Sequence edits to an antibody Fv against the bacterial ribosomal protein uS17

The target is the small ribosomal subunit protein uS17 from Bacteria: MREGGPVLKKADKQKQRRRPKQGRVVKKSGDKSILIEVVRREKHPMYGKIIKKRKKFMVHDEENKAQIGDAVTFIESRPISKKKRWKLLSISRVRNS

The starting antibody Fv, VH followed by VL: VH: QVQLVQSGAEVKKPGSSVKVSCKASGGSLKNNAVSWVRQAPGQGLEWMGWIVVAYGKTNYAQKFQGRVIITADESSNTAYMELNSLKSEDTAVYYCAKYEELITITDGRSTDEIREIWGQGTMVTVSS VL: DIVLTQTPLSLPVSLGDQASISCRSSQSLLDSYGNYWLHWYLQKPGQSPKLLIYKVSNRASGVPDRFSGSGSGTDFTLKISRVEAEDLGVYFCSQNLTPNSLTFGAGTKLELK

Backbone model:
């Protein structure tokens, strides 16, 4: 049943559970690598005031298409290297970024 | 499908201001630039400025610097253009347009597309 | 400021003719990535402008293949291989090489003889 590798042999349902994330490119790390920042707005548990949480992800950019400031979607993938477990899905760009 | 719906026609007196709205439906403005372009009757197109909505960063055409204010409100998915100190030569149809370059990546390969949608236009008449 | 000069300003045609519209820029529209930022729009009477061609030669979605664009440097051309009634209107070229300068040509009115 599970031939060819754990990820590929899992049911399609499990593959569909991976949700794309959205963020902005903040740095090009070279070697087809980009650093993407995801900002979440959360309500503070005690205050109810909106706070921002920031998290950075190292993401693979095979063709080096991303530029600093781009809005991107990316998704979890099999490790491409020890530090890259994310791959790029789309870039939405405006010239003024 | 994404649409841009602009506020209705306005008649203004010289020296006053106008603020035109441009509301997106069917998609978010968050990852877009919104450009404002006007067209006086019988004339060509004249770019006024744009805003990169996610950053709030504006660029204005030199002709309008100091008179135009372009803003956006992500929560209402609406961009605005305000033009101050109106003169009769400001009589025109004012358009908003949203712009983005979309790069889709499938199996490491990319395809590029420019997407541009225009609002229906807003007639502003400045009568002396 | 980058000036775009369109010729002709008026182009009378018969249906089925080939039409050709020129746009010349006051400076190169080439960016550091090898792209030319020259675009073409059609505005039909009473309507908003509609993007036809972007980055010289790329047809926007839904634009018939009778429209084609070409050019490099400062000289660009829009061609319509067989003019149809729905193609009548005013054609504008535009450039947005830099984010603080977006300009339009004066327009070319494509109209029936």
């Amino acid at each position: 049943m599970r031939e060819g590798g754990p990820v590929l042999k899992k049911a399609d349902k499990q593959k569909q559970r991976r949700r794309p994330k959205q963020g902005r490119v903040v740095k090009k790390s070279g070697d087809k690598s980009i650093l993407i920042e995801v900002v979440r707005r959360e309500k503070h548990p005690m205050y109810g005031k909106i706070i921002k949480k920031r998290k950075k992800f190292m993401v693979h950019d095979e063709e080096n298409k991303a530029q600093i400031g781009d809005a991107v979607t990316f998704i979890e993938s099999r490790p491409i290297s020890k530090k890259k477990r994310w791959k790029l899905l789309s870039i939405s760009r405006v010239r003024n970024s | 499908q994404v649409q841009l719906v602009q506020s209705g026609a306005e008649v203004k007196k010289p020296g006053s201001s106008v603020k035109v709205s441009c509301k997106a439906s069917g998609g978010s403005l968050k990852n877009n630039a919104v450009s404002w372009v006007r067209q006086a009757p019988g004339q060509g197109l004249e770019w006024m400025g744009w805003i990169v909505v996610a950053y709030g960063k504006t660029n204005y055409a030199q002709k309008f610097q100091g008179r135009v204010i372009i803003t956006a409100d992500e929560s209402s998915n609406t961009a605005y253009m305000e033009l101050n100190s109106l003169k009769s030569e400001d009589t025109a149809v004012y358009y908003c347009a949203k712009y983005e370059e979309l790069i889709t990546i499938t199996d490491g390969r990319s395809t590029d597309e420019i997407r541009e949608i225009w609002g229906q236009g807003t007639m502003v008449t400045v009568s002396s | 400021d980058i000036v775009l000069t369109q010729t002709p300003l008026s182009l009378p045609v018969s249906l089925g003719d080939q039409a050709s519209i020129s746009c010349r820029s006051s400076q190169s529209l080439l960016d550091s990535y090898g792209n030319y930022w020259l675009h073409w729009y059609l505005q039909k009477p009473g309507q908003s402008p509609k993007l036809l061609i972007y980055k010289v030669s790329n047809r926007a979605s839904g634009v018939p293949d009778r429209f084609s664009g070409s050019g490099s440097g400062t000289d660009f051309t829009l061609k319509i291989s067989r003019v149809e009634a729905e193609d009548l209107g005013v054609y504008f070229c535009s450039q947005n090489l830099t984010p603080n300068s977006l300009t339009f040509g004066a327009g070319t009115k494509l109209e029936l003889k």

The structures and the effects on binding described here are all computed, best read as reasonable guesses from a structure prediction model and not as laboratory measurements.

The first variant carried VH S110D, in CDR-H3 (residues are counted straight along each chain). Predicted affinity decreased sharply, and the running best stayed as it was. In the starting design, VH Ser110 hydrogen-bonded to the target's Glu63 and packed against its Lys65. With Asp110 the model gave no reliable placement, so no new contacts can be read. A likely reason is that a negative charge is unwelcome beside Glu63, even with Lys65 nearby.

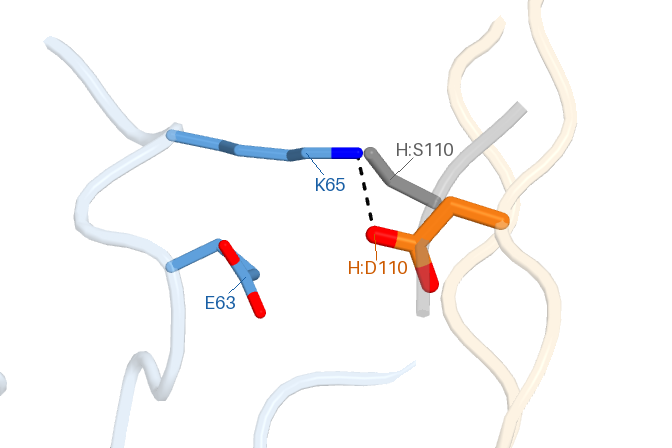
Close-up of VH S110D, with the old side chain in gray, the new one in orange and the target's Glu63 and Lys65 in blue. Each close-up shows one of several predicted models, with close polar atoms joined by dashes; the text goes by what most predictions agree on, which may be fewer bonds.

The next variant combined VH K57T in CDR-H2 + VH Y99F in CDR-H3. The pair was predicted to destabilize the complex, and neither edit was kept. Lys57 had brushed the target's Asn96, and Thr57 lost that contact. Tyr99 had lightly touched Val94 and Arg95, while Phe99 reached only Val94. Elsewhere, VH Tyr55 lost its hydrogen bond to the backbone of the target's Gly69. The two edits were made together, so the loss cannot be assigned to either.

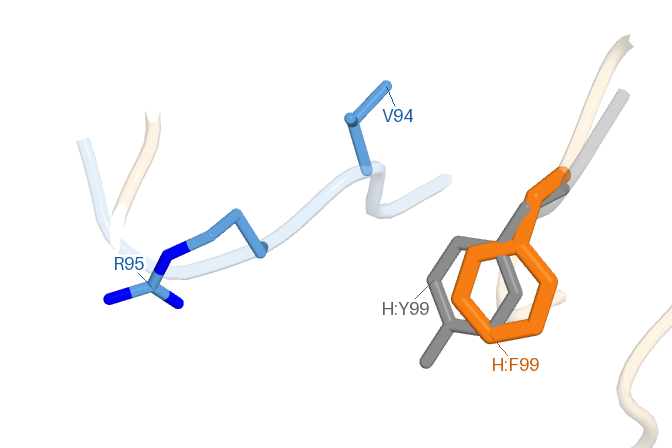
Close-up of VH Y99F, with the target's Val94 and Arg95.

VH N31Q, in CDR-H1, came next, and predicted affinity decreased; the running best was unchanged. Asn31 had hydrogen-bonded to the target's Arg24 through its side chain and to Ser92 through its backbone. Gln31 kept neither bond, making only slight contact with Ala71, Ser92 and Val94. Glutamine has the same amide group on a longer chain, so the extra length probably fits this spot poorly.

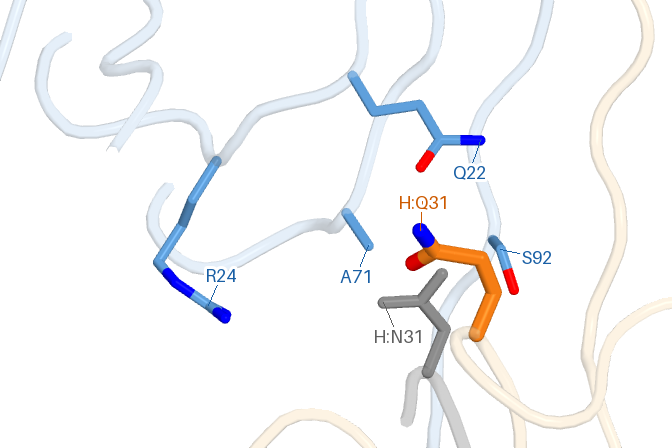
Close-up of VH N31Q, with the target's Gln22, Arg24, Ala71 and Ser92.

Position 110 was then revisited with VH S110E. This variant was predicted to destabilize the complex strongly, and Ser110 stayed. The serine's hydrogen bond to Glu63 and its packing against Lys65 were again the contacts at stake, and again no dependable placement emerged for the new residue. Glutamate is longer than aspartate but carries the same negative charge, which fits the idea of repulsion from Glu63.

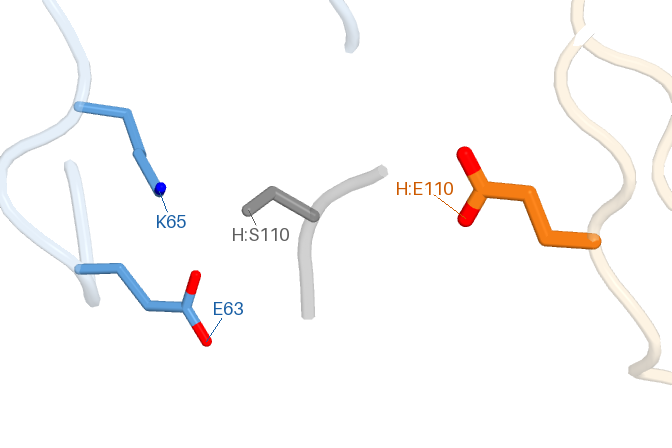
Close-up of VH S110E, with the variant laid onto the earlier design's pose and the target's Glu63 and Lys65 drawn.

Another double variant joined VH L102E in CDR-H3 + VL Y33L in CDR-L1. Predicted affinity fell by a large margin, and the running best stood. Leu102 had made light contact with the target's Ser90 and Ile91, and VL Tyr33 had packed against Gln67. Neither replacement could be placed with confidence. A charge next to the hydrophobic Ile91 may have hurt, but the loss of the tyrosine ring could also have contributed, and the pair does not separate them.

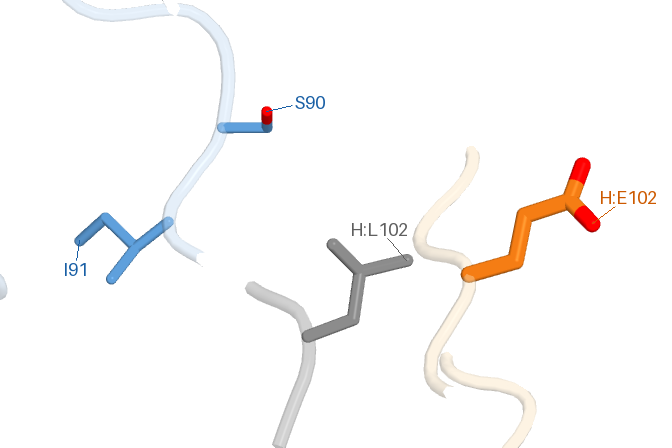
Close-up of VH L102E, with the variant laid onto the earlier design's pose and the target's Ser90 and Ile91 drawn.

VH N31P returned to CDR-H1. The complex was predicted to be strongly destabilized, and Asn31 was retained. At stake were the same two hydrogen bonds, to the target's Arg24 and Ser92, and the proline variant had no trustworthy pose to show what replaced them. Proline's side chain is a nonpolar ring, so it could not stand in for the asparagine's bond to Arg24.

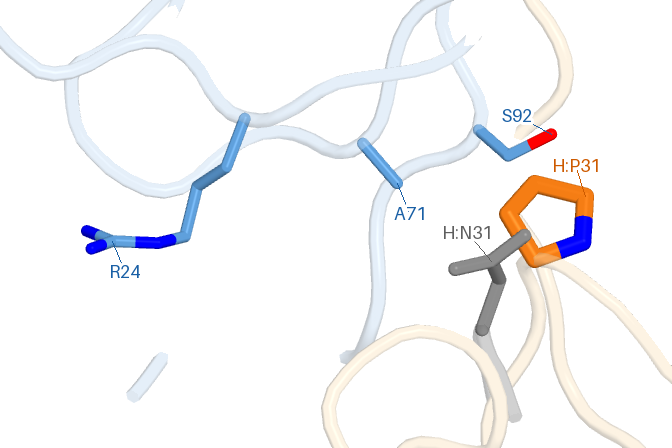
Close-up of VH N31P, with the target's Arg24, Ala71 and Ser92.

On the light chain, VL L97M changed a residue of CDR-L3. Predicted affinity decreased, and the edit was not carried forward. The backbone of Leu97 had hydrogen-bonded to the target's Arg95, as had the backbone of its neighbor VL Asn96. Both bonds disappeared, leaving Met97 in faint contact with Asn96 of the target. Both side chains are hydrophobic, so side-chain chemistry alone does not explain the loss.

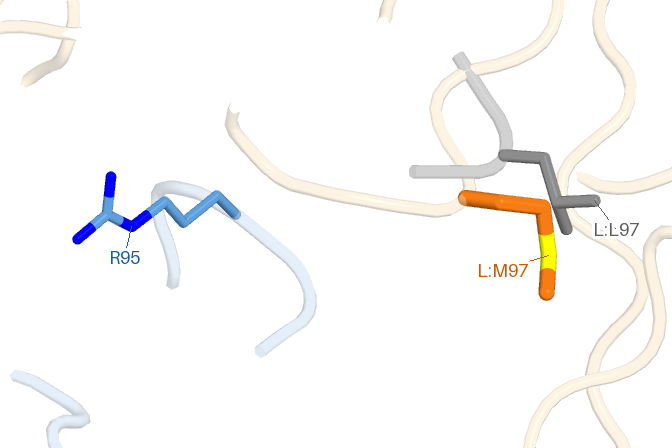
Close-up of VL L97M, with the target's Arg95.

The next variant paired VH K30I in CDR-H1 + VH L102V in CDR-H3. Predicted affinity increased, and both edits entered the running best. Lys30 had no lasting contact with the target, whereas Ile30 lightly touched Arg24. Leu102 had grazed Ser90 and Ile91; Val102 grazed only Ile91. Removing a positive charge close to Arg24 may have helped, but the edits were not tested apart, so the gain belongs to the pair.

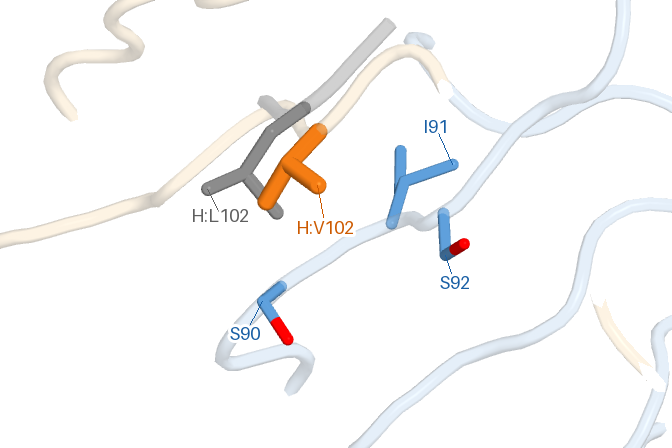
Close-up of VH L102V, with the target's Ser90, Ile91 and Ser92.

VH A54F, in CDR-H2, was tried on that new background. It was predicted to stabilize the complex further, and it became part of the running best. Ala54 had only skimmed the target's Arg24, while Phe54 packed against it. An aromatic ring offers a broad surface to an arginine side chain, which probably accounts for the gain. It came even though VL Pro99 no longer packed against the target's Asn96.

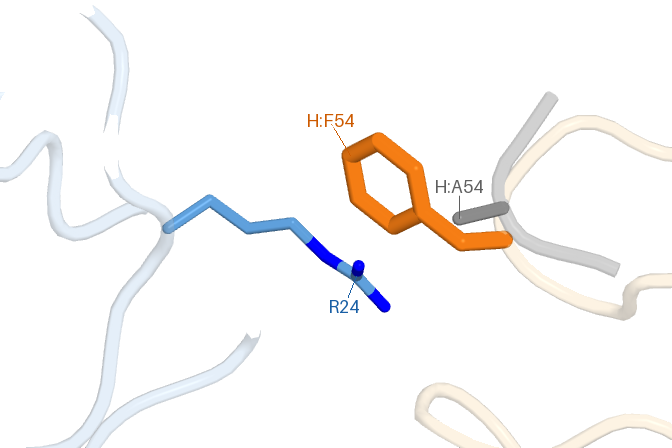
Close-up of VH A54F, with the target's Arg24.

VH V52I, also in CDR-H2, left predicted affinity about the same, so Val52 was kept. Valine had packed against the target's Val94; isoleucine did so too and added packing against Asn96. Both side chains are hydrophobic and similar in shape, which fits the near-even result. The extra contact brought no clear predicted benefit.

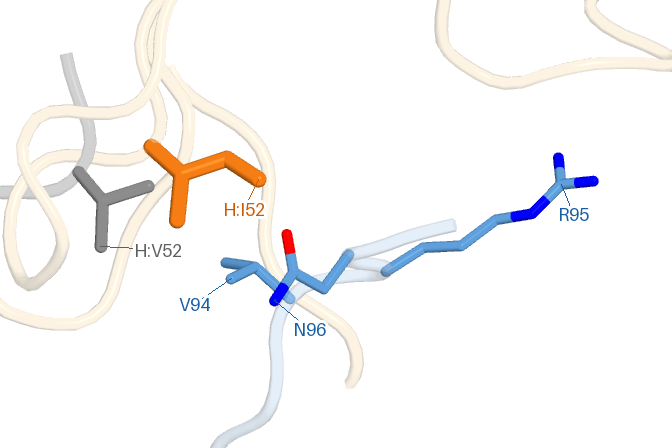
Close-up of VH V52I, with the target's Val94, Arg95 and Asn96.

VH G108L placed a large side chain in CDR-H3. Predicted affinity dropped steeply, and the glycine remained. Gly108 had sat lightly against the target's Glu62 and Glu63, and Leu108 held no lasting contact with the target at all. Glycine has no side chain beyond a hydrogen, so the likeliest problem is that this part of the loop has little room for leucine's bulk.

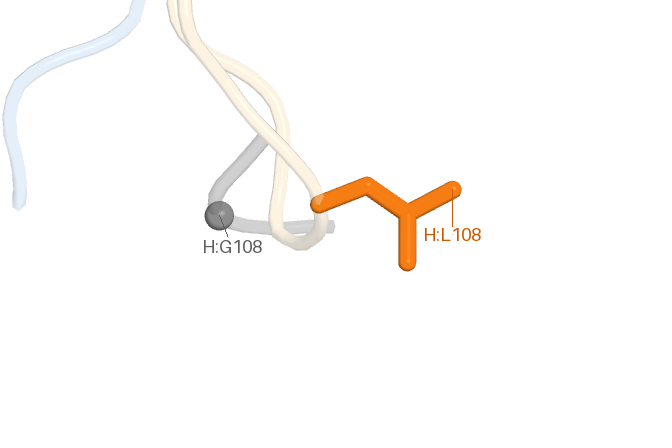
Close-up of VH G108L, with the old binder laid onto the new pose; no target residue is close enough to be drawn.

Further along the same loop, VH I105T was predicted to destabilize the complex severely, and Ile105 was kept. The isoleucine had packed against the target's Leu88 and Leu89, and its backbone had hydrogen-bonded with the backbone of Leu89. The threonine variant yielded no pose firm enough to interpret. Threonine is smaller and more polar, so it probably suits this leucine-lined spot less well.

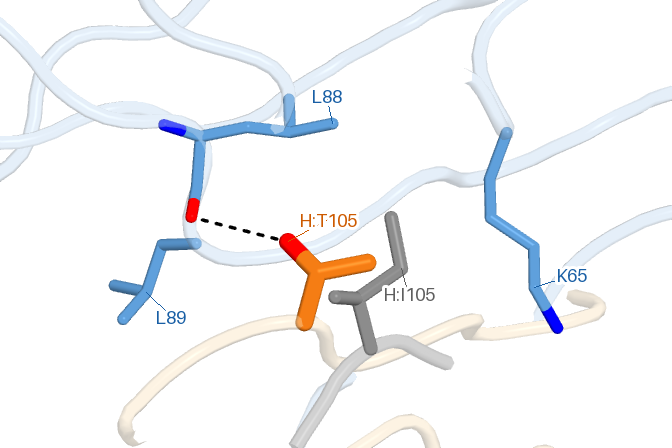
Close-up of VH I105T, with the target's Lys65, Leu88 and Leu89.

VH Y55T in CDR-H2 + VH Y99N in CDR-H3 replaced two tyrosines at once. The predicted effect was close to neutral, and the running best was left alone. By this stage Tyr55 made only light contact with the target's Gly69 and Asn96, and Thr55 lost it. Tyr99 and Asn99 each touched Val94 lightly. VH Trp50 gained packing against Asn96, which may have offset the loss.

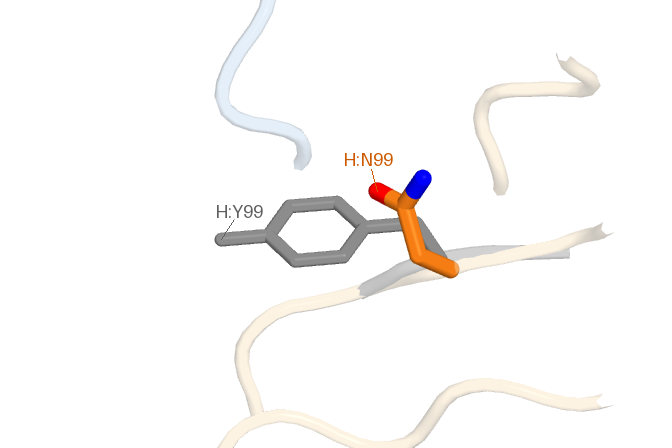
Close-up of VH Y99N; no target residue is close enough to be drawn.

VH I105E tested a charged residue at position 105. Predicted affinity decreased very strongly, and isoleucine again stayed. It was the same packing against the target's Leu88 and Leu89, and the same backbone pairing with Leu89, that stood to be lost; the glutamate could not be placed reliably. A charged side chain is expected to be costly against two hydrophobic leucines.

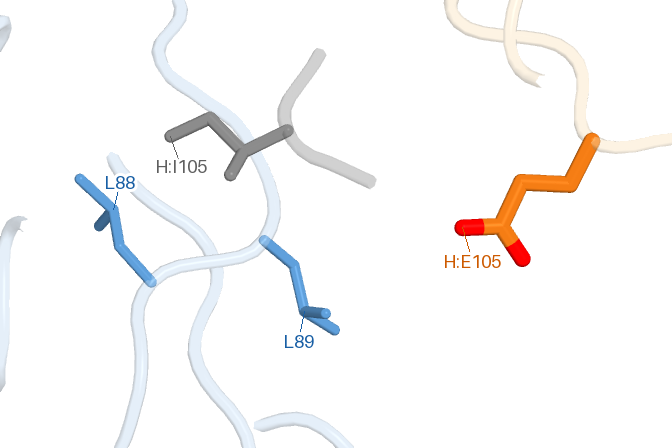
Close-up of VH I105E, with the variant laid onto the earlier design's pose and the target's Leu88 and Leu89 drawn.

VH D112Y lay near the end of CDR-H3. It was predicted to stabilize the complex, and the tyrosine was carried forward. Neither Asp112 nor Tyr112 held a lasting contact with the target, so the edit did not act through a new bond of its own. The gains appeared elsewhere: VH Trp50 and VH Tyr99 now packed against the target's Val94, and VL Pro99 against Asn96. The contacts do not show how position 112 brought this about.

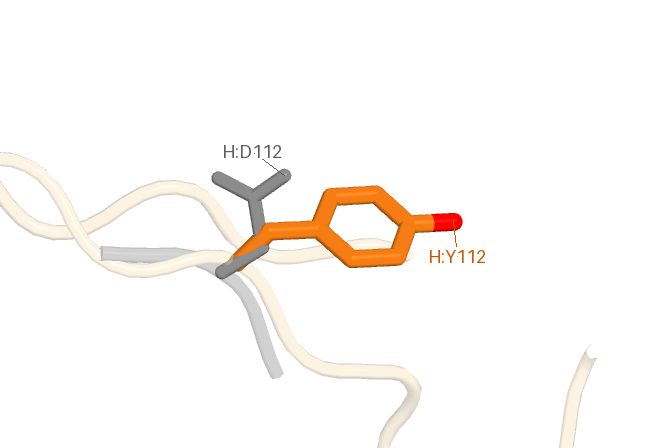
Close-up of VH D112Y; no target residue is close enough to be drawn.

VH E101D, in CDR-H3, shortened an acidic side chain. Predicted affinity decreased, and Glu101 was retained. Both residues packed against the target's Arg93 and paired with it backbone to backbone. The recorded difference was at VH Tyr99, which lost its packing against Val94. Aspartate has the same charge on a shorter chain, so length, not charge, seems to matter here.

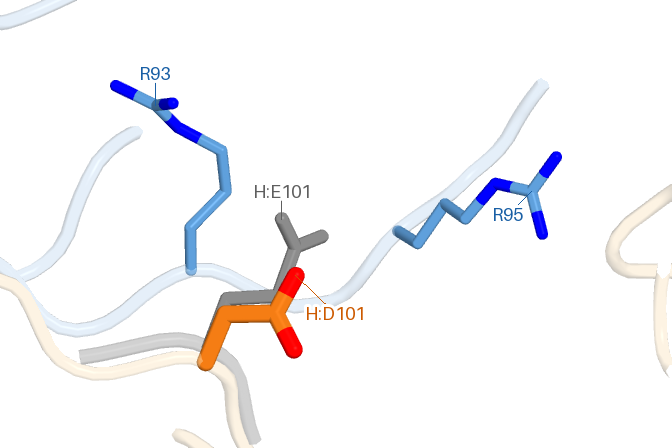
Close-up of VH E101D, with the target's Arg93 and Arg95.

VH A33P, in CDR-H1, was predicted to destabilize the complex greatly, and the running best kept its alanine. Ala33 had packed against the target's Val94, and the proline variant gave no pose that could be trusted. Proline is also nonpolar, so lost hydrophobicity is an unlikely cause; its rigid ring may be what this position cannot accept.

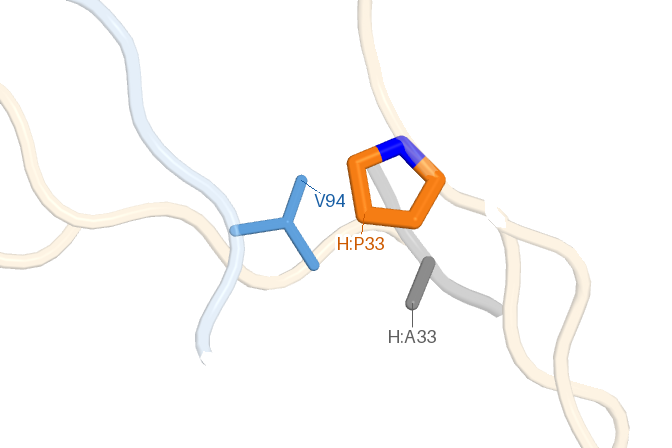
Close-up of VH A33P, with the target's Val94.

The best design overall carries VH K30I + A54F + L102V + D112Y, with VL unchanged: VH: QVQLVQSGAEVKKPGSSVKVSCKASGGSLINNAVSWVRQAPGQGLEWMGWIVVFYGKTNYAQKFQGRVIITADESSNTAYMELNSLKSEDTAVYYCAKYEEVITITDGRSTYEIREIWGQGTMVTVSS VL: DIVLTQTPLSLPVSLGDQASISCRSSQSLLDSYGNYWLHWYLQKPGQSPKLLIYKVSNRASGVPDRFSGSGSGTDFTLKISRVEAEDLGVYFCSQNLTPNSLTFGAGTKLELK

Its predicted affinity is much higher than that of the starting design, and its interface is modelled with confidence. VH Phe54 packs against the target's Arg24, which also accepts company from VH Asn31 through a hydrogen bond. VH Trp50, Tyr99, Ala33 and Val52 gather around Val94, and VH Glu74 forms a salt bridge with Arg41.

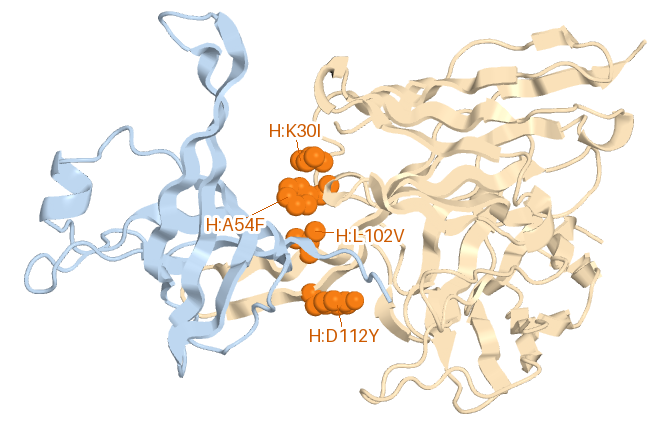
The whole final complex, with the target in pale blue, the binder in pale orange and the side chains that differ from the start as orange spheres.

What this target wants, as far as the predictions go, is a CDR-H3 that runs along its strand from Leu88 to Arg93. The backbones of VH Glu101, Ile103 and Ile105 pair with Arg93, Ile91 and Leu89. At position 105 the predictions favor a hydrophobic side chain, since threonine and glutamate both fared far worse. Position 101 favors glutamate over the shorter aspartate. Position 110 favors a small, uncharged polar residue near Glu63, and acids there are best avoided. Position 108 favors glycine over leucine.

In CDR-H1, the predictions favor asparagine at position 31, where glutamine was worse and proline far worse, and alanine over proline at 33. In CDR-H2, an aromatic residue at 54 suits Arg24, and either valine or isoleucine serves at 52. On the light chain, leucine at VL 97 is favored over methionine, alongside backbone bonds to Arg95.

Other lessons are less certain. Isoleucine at VH 30 and valine at VH 102 helped as a pair, and glutamate at 102 failed only in company with a VL edit. The roles of VH Tyr55 and Tyr99 remain unresolved, because both were changed only in combinations. Tyrosine at VH 112 is favored even without touching the target, a reminder that a residue outside the contact surface can still matter to the prediction.